# A nanobody against a bacterial polymerase beta nucleotidyltransferase domain

The target was a bacterial polymerase beta nucleotidyltransferase domain-containing protein.

Target sequence: MTKKINFEKKTIKKICEENDIKYLGLFGSYARNEANQKSDVDLLVSFIKSKGFFELVQIENKFSKAFNVKVDLVTKNALNVYLKPYVNKDLKTLYNVNTR

Starting nanobody, numbered sequentially along the chain: QVQLVESGGGSVQAGGSLRLSCAASGSTSSILNMGWFRQAPGKEREGVAALNIRKGSTYYADSVKGRFTVSLDNAKNTVYLQMNSLKPEDTALYYCAAWGVWYGPGYEELDRIYWGQGTQVTVSA

Computed backbone of the complex, before any changes:
Amino acid sequence: MTKKINFEKKTIKKICEENDIKYLGLFGSYARNEANQKSDVDLLVSFIKSKGFFELVQIENKFSKAFNVKVDLVTKNALNVYLKPYVNKDLKTLYNVNTR
Amino acid sequence: QVQLVESGGGSVQAGGSLRLSCAASGSTSSILNMGWFRQAPGKEREGVAALNIRKGSTYYADSVKGRFTVSLDNAKNTVYLQMNSLKPEDTALYYCAAWGVWYGPGYEELDRIYWGQGTQVTVSA
Repeated sequence: MTKKINFEKKTIKKICEENDIKYLGLFGSYARNEANQKSDVDLLVSFIKSKGFFELVQIENKFSKAFNVKVDLVTKNALNVYLKPYVNKDLKTLYNVNTR
Repeated sequence: QVQLVESGGGSVQAGGSLRLSCAASGSTSSILNMGWFRQAPGKEREGVAALNIRKGSTYYADSVKGRFTVSLDNAKNTVYLQMNSLKPEDTALYYCAAWGVWYGPGYEELDRIYWGQGTQVTVSA
């Protein structure tokens, strides 16, 4: 039985704005609608400004609480964080500071 | 790509000392930061101590400064947490963590957090 999570836009926007997030995307089993009760939520994130290790873990905790599921943050600091479709076909944009 | 194994947890009376170890294996040359986090029952996981591998700089939570020391043995890919002057408030499950390179779908060079299973530290009054 697949598991689904409501990725509420208001909650995501608030966390992203508070934590200087430029881009947030969903990938992995939740993006493919293949998640089960044991599946983690995989999020690709990039930041407007650098984060320290303590801060990164704190942000991961905030998303885990908001979605009530274990979140694995994957980070990229490159300016161009969108992935071409053939590189990551699963990726679904949840937040982009430029298109709010 | 990185596995972390903690050891050294246990029970000690207040004022005592413990040393935690975290051995990293796998793609260890790709690790950027290593550190320790802890979680007490009913509380959020919090940062305790960490170091930047390349720069050697260290970071501590205010509640442990002067009592805890994080260090690295590069030859063994092992990070240590020396915990002195322990208090009952230090009782928690202690996790080793590493922030390191991960090759995602399509071979993008990305970073993720790798976690150990945790080791229990109990400090009795």

All structures and binding effects here were computed, not measured, and could be mistaken.

## Trial 1: A97→D + L110→A + D111→G

The predicted effect of these CDR3 edits was a large drop in target engagement relative to the baseline, the best design so far. In the starting binder, A97 lay against target F53, L110 nestled among target L44, V74 and K76, and D111 shared a backbone hydrogen bond with target T75. The variant could not be placed reliably. A charge beside an aromatic ring, a truncated leucine and a looser backbone were all plausible causes.

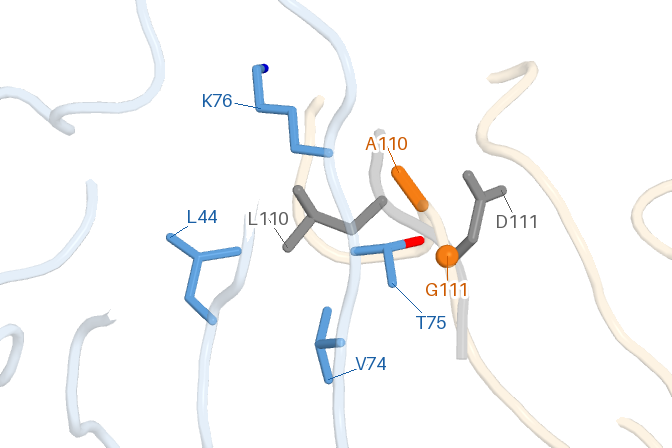
L110→A and D111→G are overlaid on the earlier pose near target L44, V74, T75 and K76, with old side chains gray, new ones orange and target residues blue. In every panel, a dashed line is a polar contact in that particular model; some don't hold up in repeat predictions, and the text doesn't count them.

## Trial 2: W99→Y

The W99→Y variant was predicted to engage the target about as strongly as the baseline did. In CDR3, W99 had rested against F53 and L56 on a target helix. Tyrosine kept those contacts and added a hydrogen bond to target T75. The smaller ring apparently sufficed, but the new bond brought no clear gain, and the edit was not adopted.

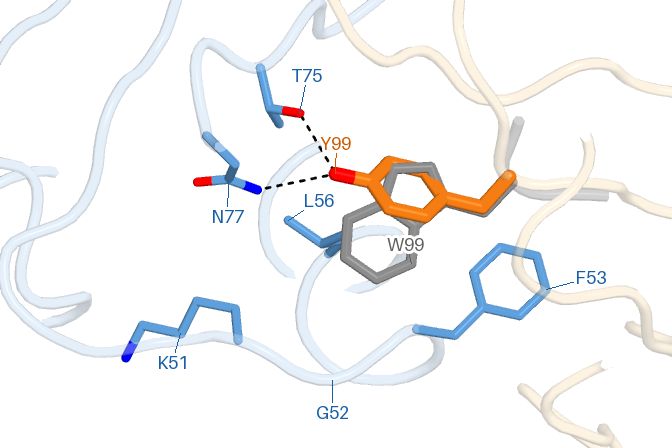
W99→Y is shown with target F53, L56 and T75.

## Trial 3: N33→G + A97→G + A98→K

Following these edits, the modelled complex was about equally stable. The glycines at 33 in CDR1 and 97 in CDR3 gave up most of their predecessors' contact with target F53, while position 98 only grazed it before and after. Binder L110 lost target L44. Elsewhere, binder W99 reached target T75, E108 formed a salt bridge with target K84, and E109 made a backbone hydrogen bond with target N77. Gains may have offset losses, and the baseline stood.

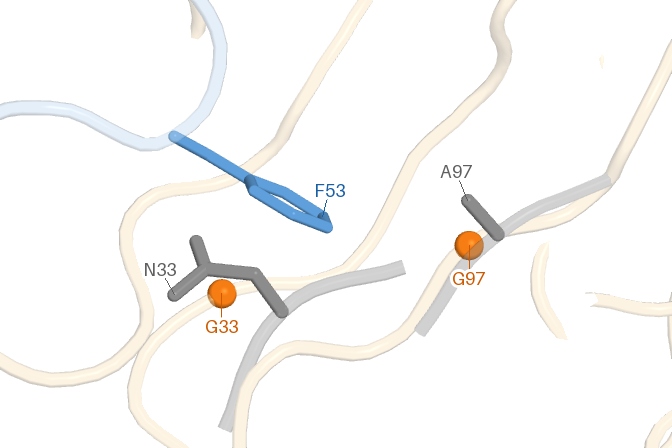
N33→G and A97→G are shown beside target F53.

## Trial 4: D111→A

The D111→A variant was predicted to bind far less tightly than the baseline. D111 had bonded to target T75 backbone to backbone, which alanine can also do, yet no dependable complex emerged. The contacts did not explain this. In this sequence, the aspartate may have helped shape CDR3.

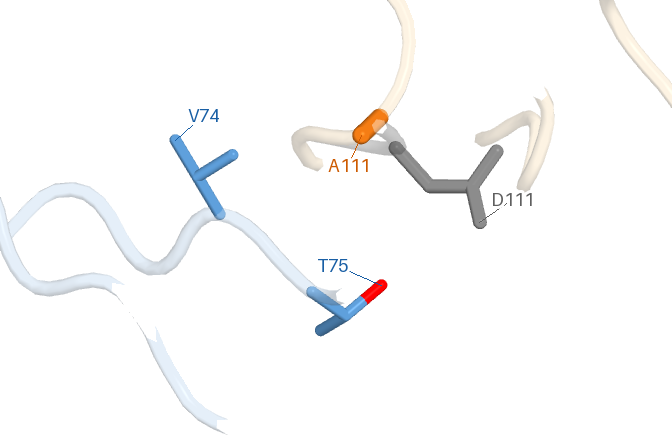
D111→A is superimposed on the earlier pose beside target V74 and T75.

## Trial 5: P105→L + L110→M + I113→Y

With these CDR3 edits present, predicted binding appeared greatly diminished. P105 had brushed target N88, L110 had fitted against the target's strands, and I113 had covered target F53, L56 and V57. The variant's position was uncertain. Tyrosine may have crowded the helix, or the loop may have missed its rigid proline or branched leucine.

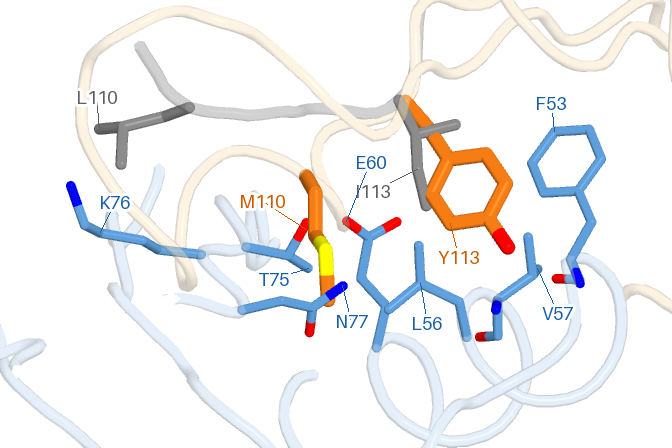
L110→M and I113→Y are overlaid on the earlier pose near target F53, L56, V57 and K76.

## Trial 6: A97→V + E108→D + R112→Q

The computed effect of this combination was sharply reduced engagement. In the baseline's CDR3, A97 touched target F53, while E108 and R112 formed salt bridges with target K76 and D72, respectively. No convincing arrangement was found for the variant. Valine adds bulk, aspartate shortens the acid's reach and glutamine removes a charge, so each could have contributed.

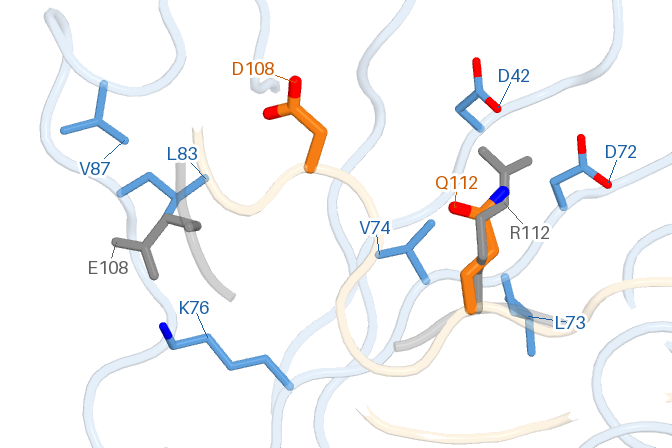
E108→D and R112→Q are laid over the earlier pose near target D72, V74 and K76.

## Trial 7: L110→W

The L110→W variant was predicted to engage the target much less strongly than the baseline did. The leucine had sat among target L44, V74 and K76, whereas the tryptophan variant had no well-defined placement. This lone edit suggested that hydrophobicity was not enough: a broad, rigid ring may not fit where leucine did.

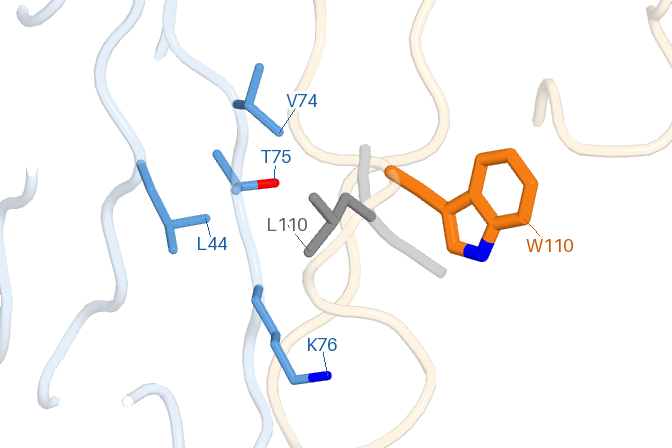
L110→W is superimposed on the earlier pose among target L44, V74, T75 and K76.

## Trial 8: A50→M + W99→V + G106→L

After these edits, the modelled complex was far less stable. In CDR2, M50 kept alanine's contact with target F54 and also reached F53. In CDR3, L106 lay against target Y86 and V87, where glycine had only skimmed V87, but V99 retained target F53 without tryptophan's contact with L56.

Binder R112 gained contact with target V74, and W115 a hydrogen bond to target E60. However, binder R45 lost its backbone hydrogen bond to target N61, and I113 left target F53. The new contacts apparently could not make up for a poorer fit along the helix, though no single edit could be blamed.

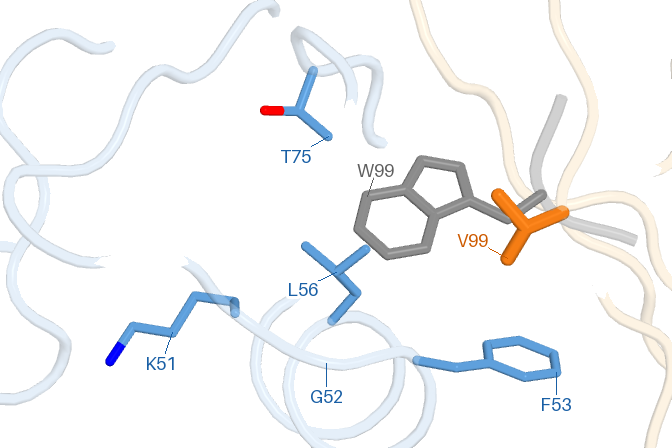
W99→V is shown with target F53, L56 and T75.

## Trial 9: E109→I

The E109→I variant was expected to bind far less tightly than the baseline. This CDR3 glutamate had made only glancing contact with target K76, so its contacts did not explain why the variant could not be positioned reliably. A β-branched, hydrophobic residue may have disturbed the loop.

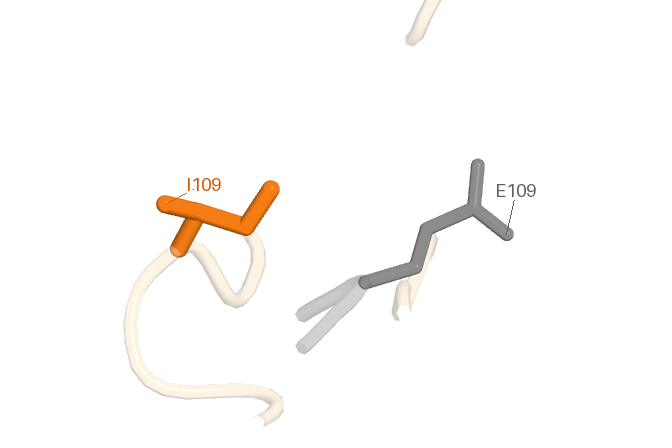
E109→I is overlaid on the earlier pose, with no target residue close enough to be drawn.

## Trial 10: Y59→L + A97→G + D111→G

In the presence of these edits, modelled binding appeared much weaker, and the complex was poorly defined. Y59 in CDR2 had lightly touched target F54, A97 had met target F53, and D111 had bonded to target T75. Since A97→G had been tolerated in trial 3, suspicion fell more on the other edits, particularly at the already sensitive position 111.

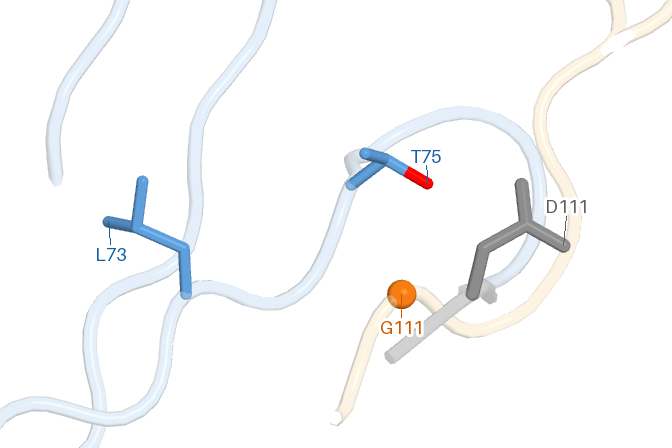
D111→G is shown near target L73 and T75.

## Trial 11: G106→T + E109→Q + D111→K

The predicted effect of these CDR3 edits was a steep fall in engagement, with no trustworthy structure for the complex. G106 and E109 had been marginal neighbors of target V87 and K76, respectively, and D111 had paired with the backbone of target T75. Removing acids and adding a lysine beside target K76 may have been electrostatically costly, although a change in loop shape was also possible.

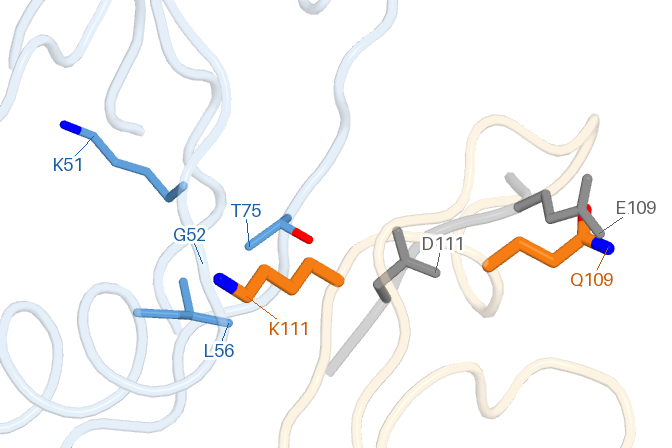
D111→K and E109→Q are laid over the earlier pose near target K51, L56 and T75.

## Trial 12: Y59→D + G106→Q + L110→P

This variant was computed to engage the target far more weakly than the baseline did, and its placement was unresolved. Y59 and G106 had only grazed target F54 and V87, respectively, whereas L110 had been in close contact with target L44, V74 and K76. Proline lacks leucine's reach and constrains the backbone, possibly upsetting the adjacent bond to target T75. Its effect was not isolated.

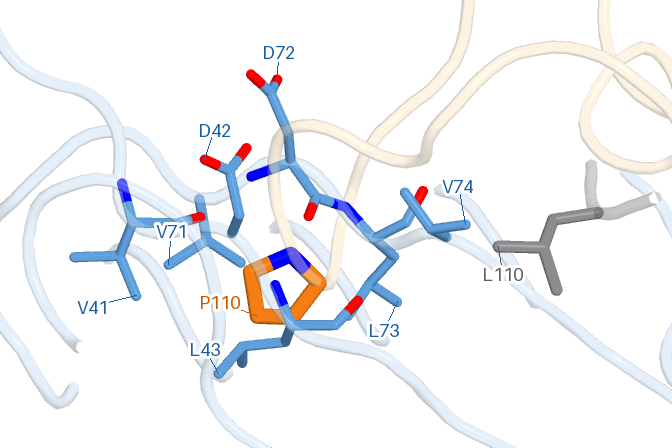
L110→P is superimposed on the earlier pose near target D72, L73 and V74.

## Trial 13: E108→R + L110→I + R112→E

Following these edits, the complex was predicted to be much less stable, and no credible binding geometry emerged. The charge reversals replaced the salt-bridge partners of target K76 and D72 with like charges, making repulsion a reasonable explanation. Isoleucine also moved the branch point of the side chain that had met target V74.

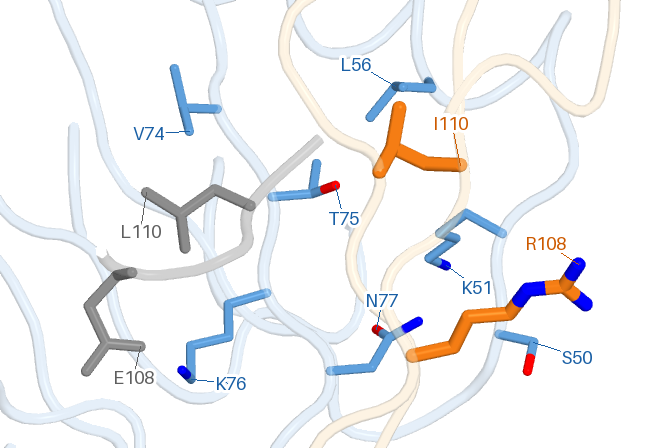
L110→I and E108→R are overlaid on the earlier pose near target V74, T75 and K76.

## Trial 14: P105→R

The P105→R variant was predicted to bind much less tightly than the baseline. The proline had scarcely reached target N88, yet the variant had no settled position on the target. So slight a contact did not account for the loss. Proline's rigidity may have organized CDR3, or the added charge may have been unwelcome.

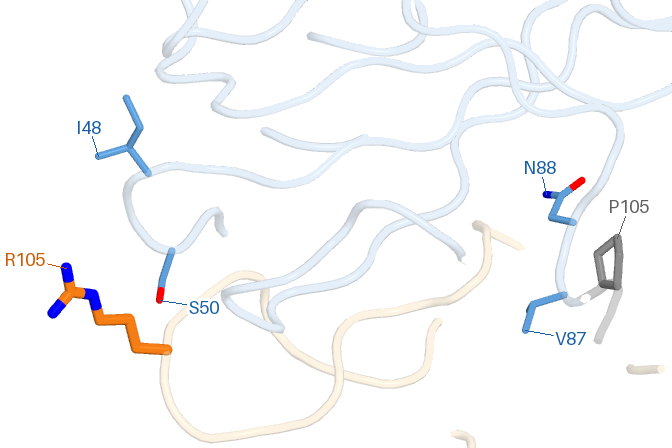
P105→R is laid over the earlier pose near target V87 and N88.

## Trial 15: N33→D

With N33→D present, predicted binding appeared enhanced. Aspartate, nearly the same shape as asparagine, stayed against target F53. Binder W99 gained contact with target G52, while E44 lost its salt bridge with target K65 and L110 lost target L44. These shifts did not clearly explain the gain, though a negative charge might suit the lysine-rich target. The variant became the baseline.

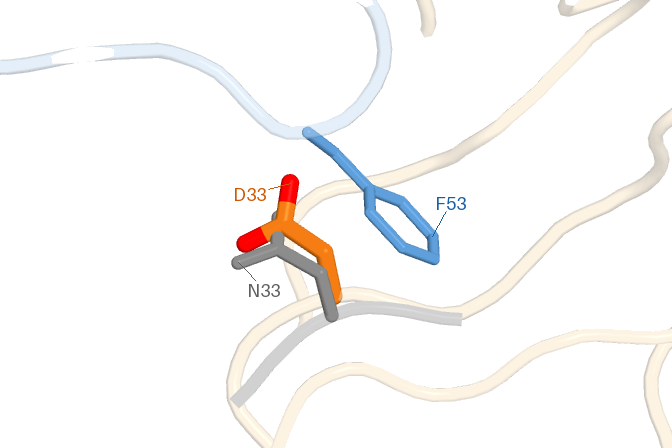
N33→D is shown beside target F53.

## Trial 16: W99→Y + V101→R + D111→A

The computed effect of these CDR3 edits was improved engagement relative to the new baseline. Y99 kept target F53 and L56, gave up G52 and hydrogen-bonded to T75. A111 retained the backbone pairing with target T75 and made a further backbone hydrogen bond to it. Position 101 had no lasting target contact before or after, and binder Y107 came to rest against target Y86.

Closer bonding around target T75 may have helped, but no edit could take sole credit. On the starting sequence, W99→Y had been neutral and D111→A very damaging, so their effects seemed to depend on the surrounding sequence. All three edits joined N33→D in the baseline.

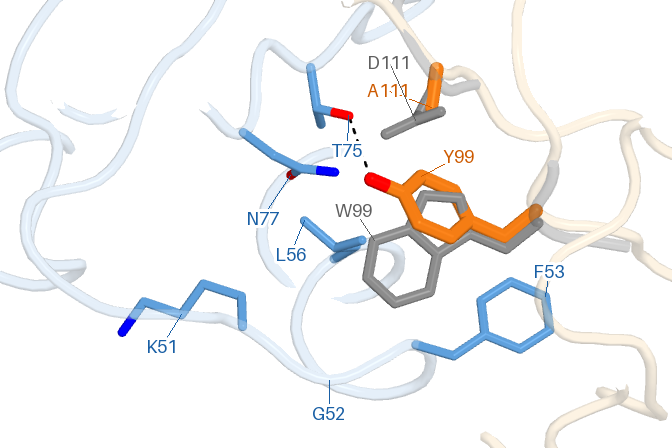
W99→Y and D111→A are shown with target F53, L56 and T75.

## Trial 17: D33→V + Y59→I + R112→G

This variant was predicted to engage the target less strongly than the baseline did. V33 and I59 maintained their predecessors' contacts with target F53 and F54, respectively. G112 lost arginine's salt bridge with target D72 and merely brushed L73. Binder E109 gained a hydrogen bond to target N77, while Y107 left target Y86. The missing salt bridge was a plausible cause, as was the loss of D33, and the edits were not kept.

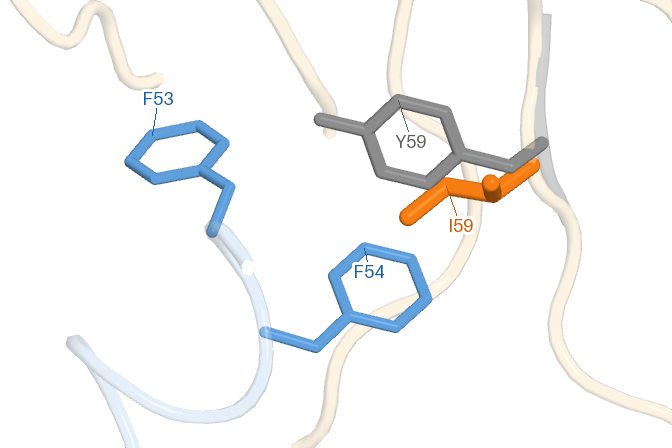
Y59→I is shown with target F53 and F54.

## Trial 18: W102→F

Following W102→F, the modelled complex was about as stable as the baseline. This CDR3 tryptophan had spanned target F27 and V74, whereas phenylalanine reached only V74. Binder Y107 also lost target Y86. These lost contacts apparently cost little, but with no gain the baseline kept W102.

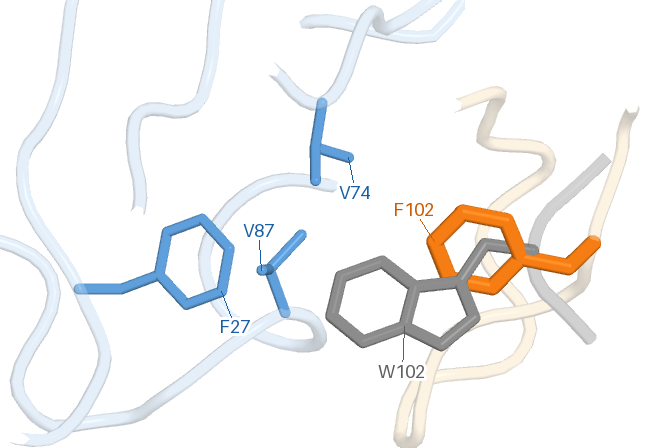
W102→F is shown with target F27, V74 and V87.

## The final design

The best design came from trial 16 and carried N33→D + W99→Y + V101→R + D111→A. It was predicted to bind far better than the starting nanobody, with a well-defined interface.

Final sequence: QVQLVESGGGSVQAGGSLRLSCAASGSTSSILDMGWFRQAPGKEREGVAALNIRKGSTYYADSVKGRFTVSLDNAKNTVYLQMNSLKPEDTALYYCAAYGRWYGPGYEELARIYWGQGTQVTVSA

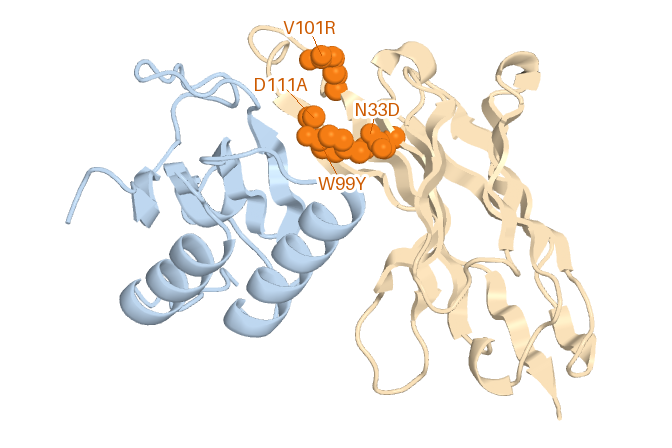
The whole final complex is shown with the target pale blue, the binder pale orange and the side chains that differ from the start as orange spheres.

## What the target wants from a binder

The predictions favored nonpolar cover over the target's helical patch of F53, F54, L56 and V57. Binder F37, Y99, I113 and W115 supplied it, assisted by A50, Y59 and A97. Position 99 accepted either aromatic residue tried, and aspartate was preferred to asparagine at 33. Farther along the helix, binder R45 bonded to target N61, and E44 again paired with target K65 in the final model.

Along the target's strand, the predictions favored leucine at binder 110 against V74 and K76, a backbone at 111 able to bond with T75, and arginine at 112 opposite D72. Alanine served at 111 only alongside the other retained edits. Tryptophan or phenylalanine at binder 102 covered target V74, and binder Y107 met target Y86 and V87.

The predictions argued against replacing binder L110, particularly with a bulky ring, and against removing or reversing the charge at 112, although that was tested only in combinations. They also disfavored arginine in place of P105 and isoleucine in place of E109, a warning that loop residues with little target contact can still matter greatly.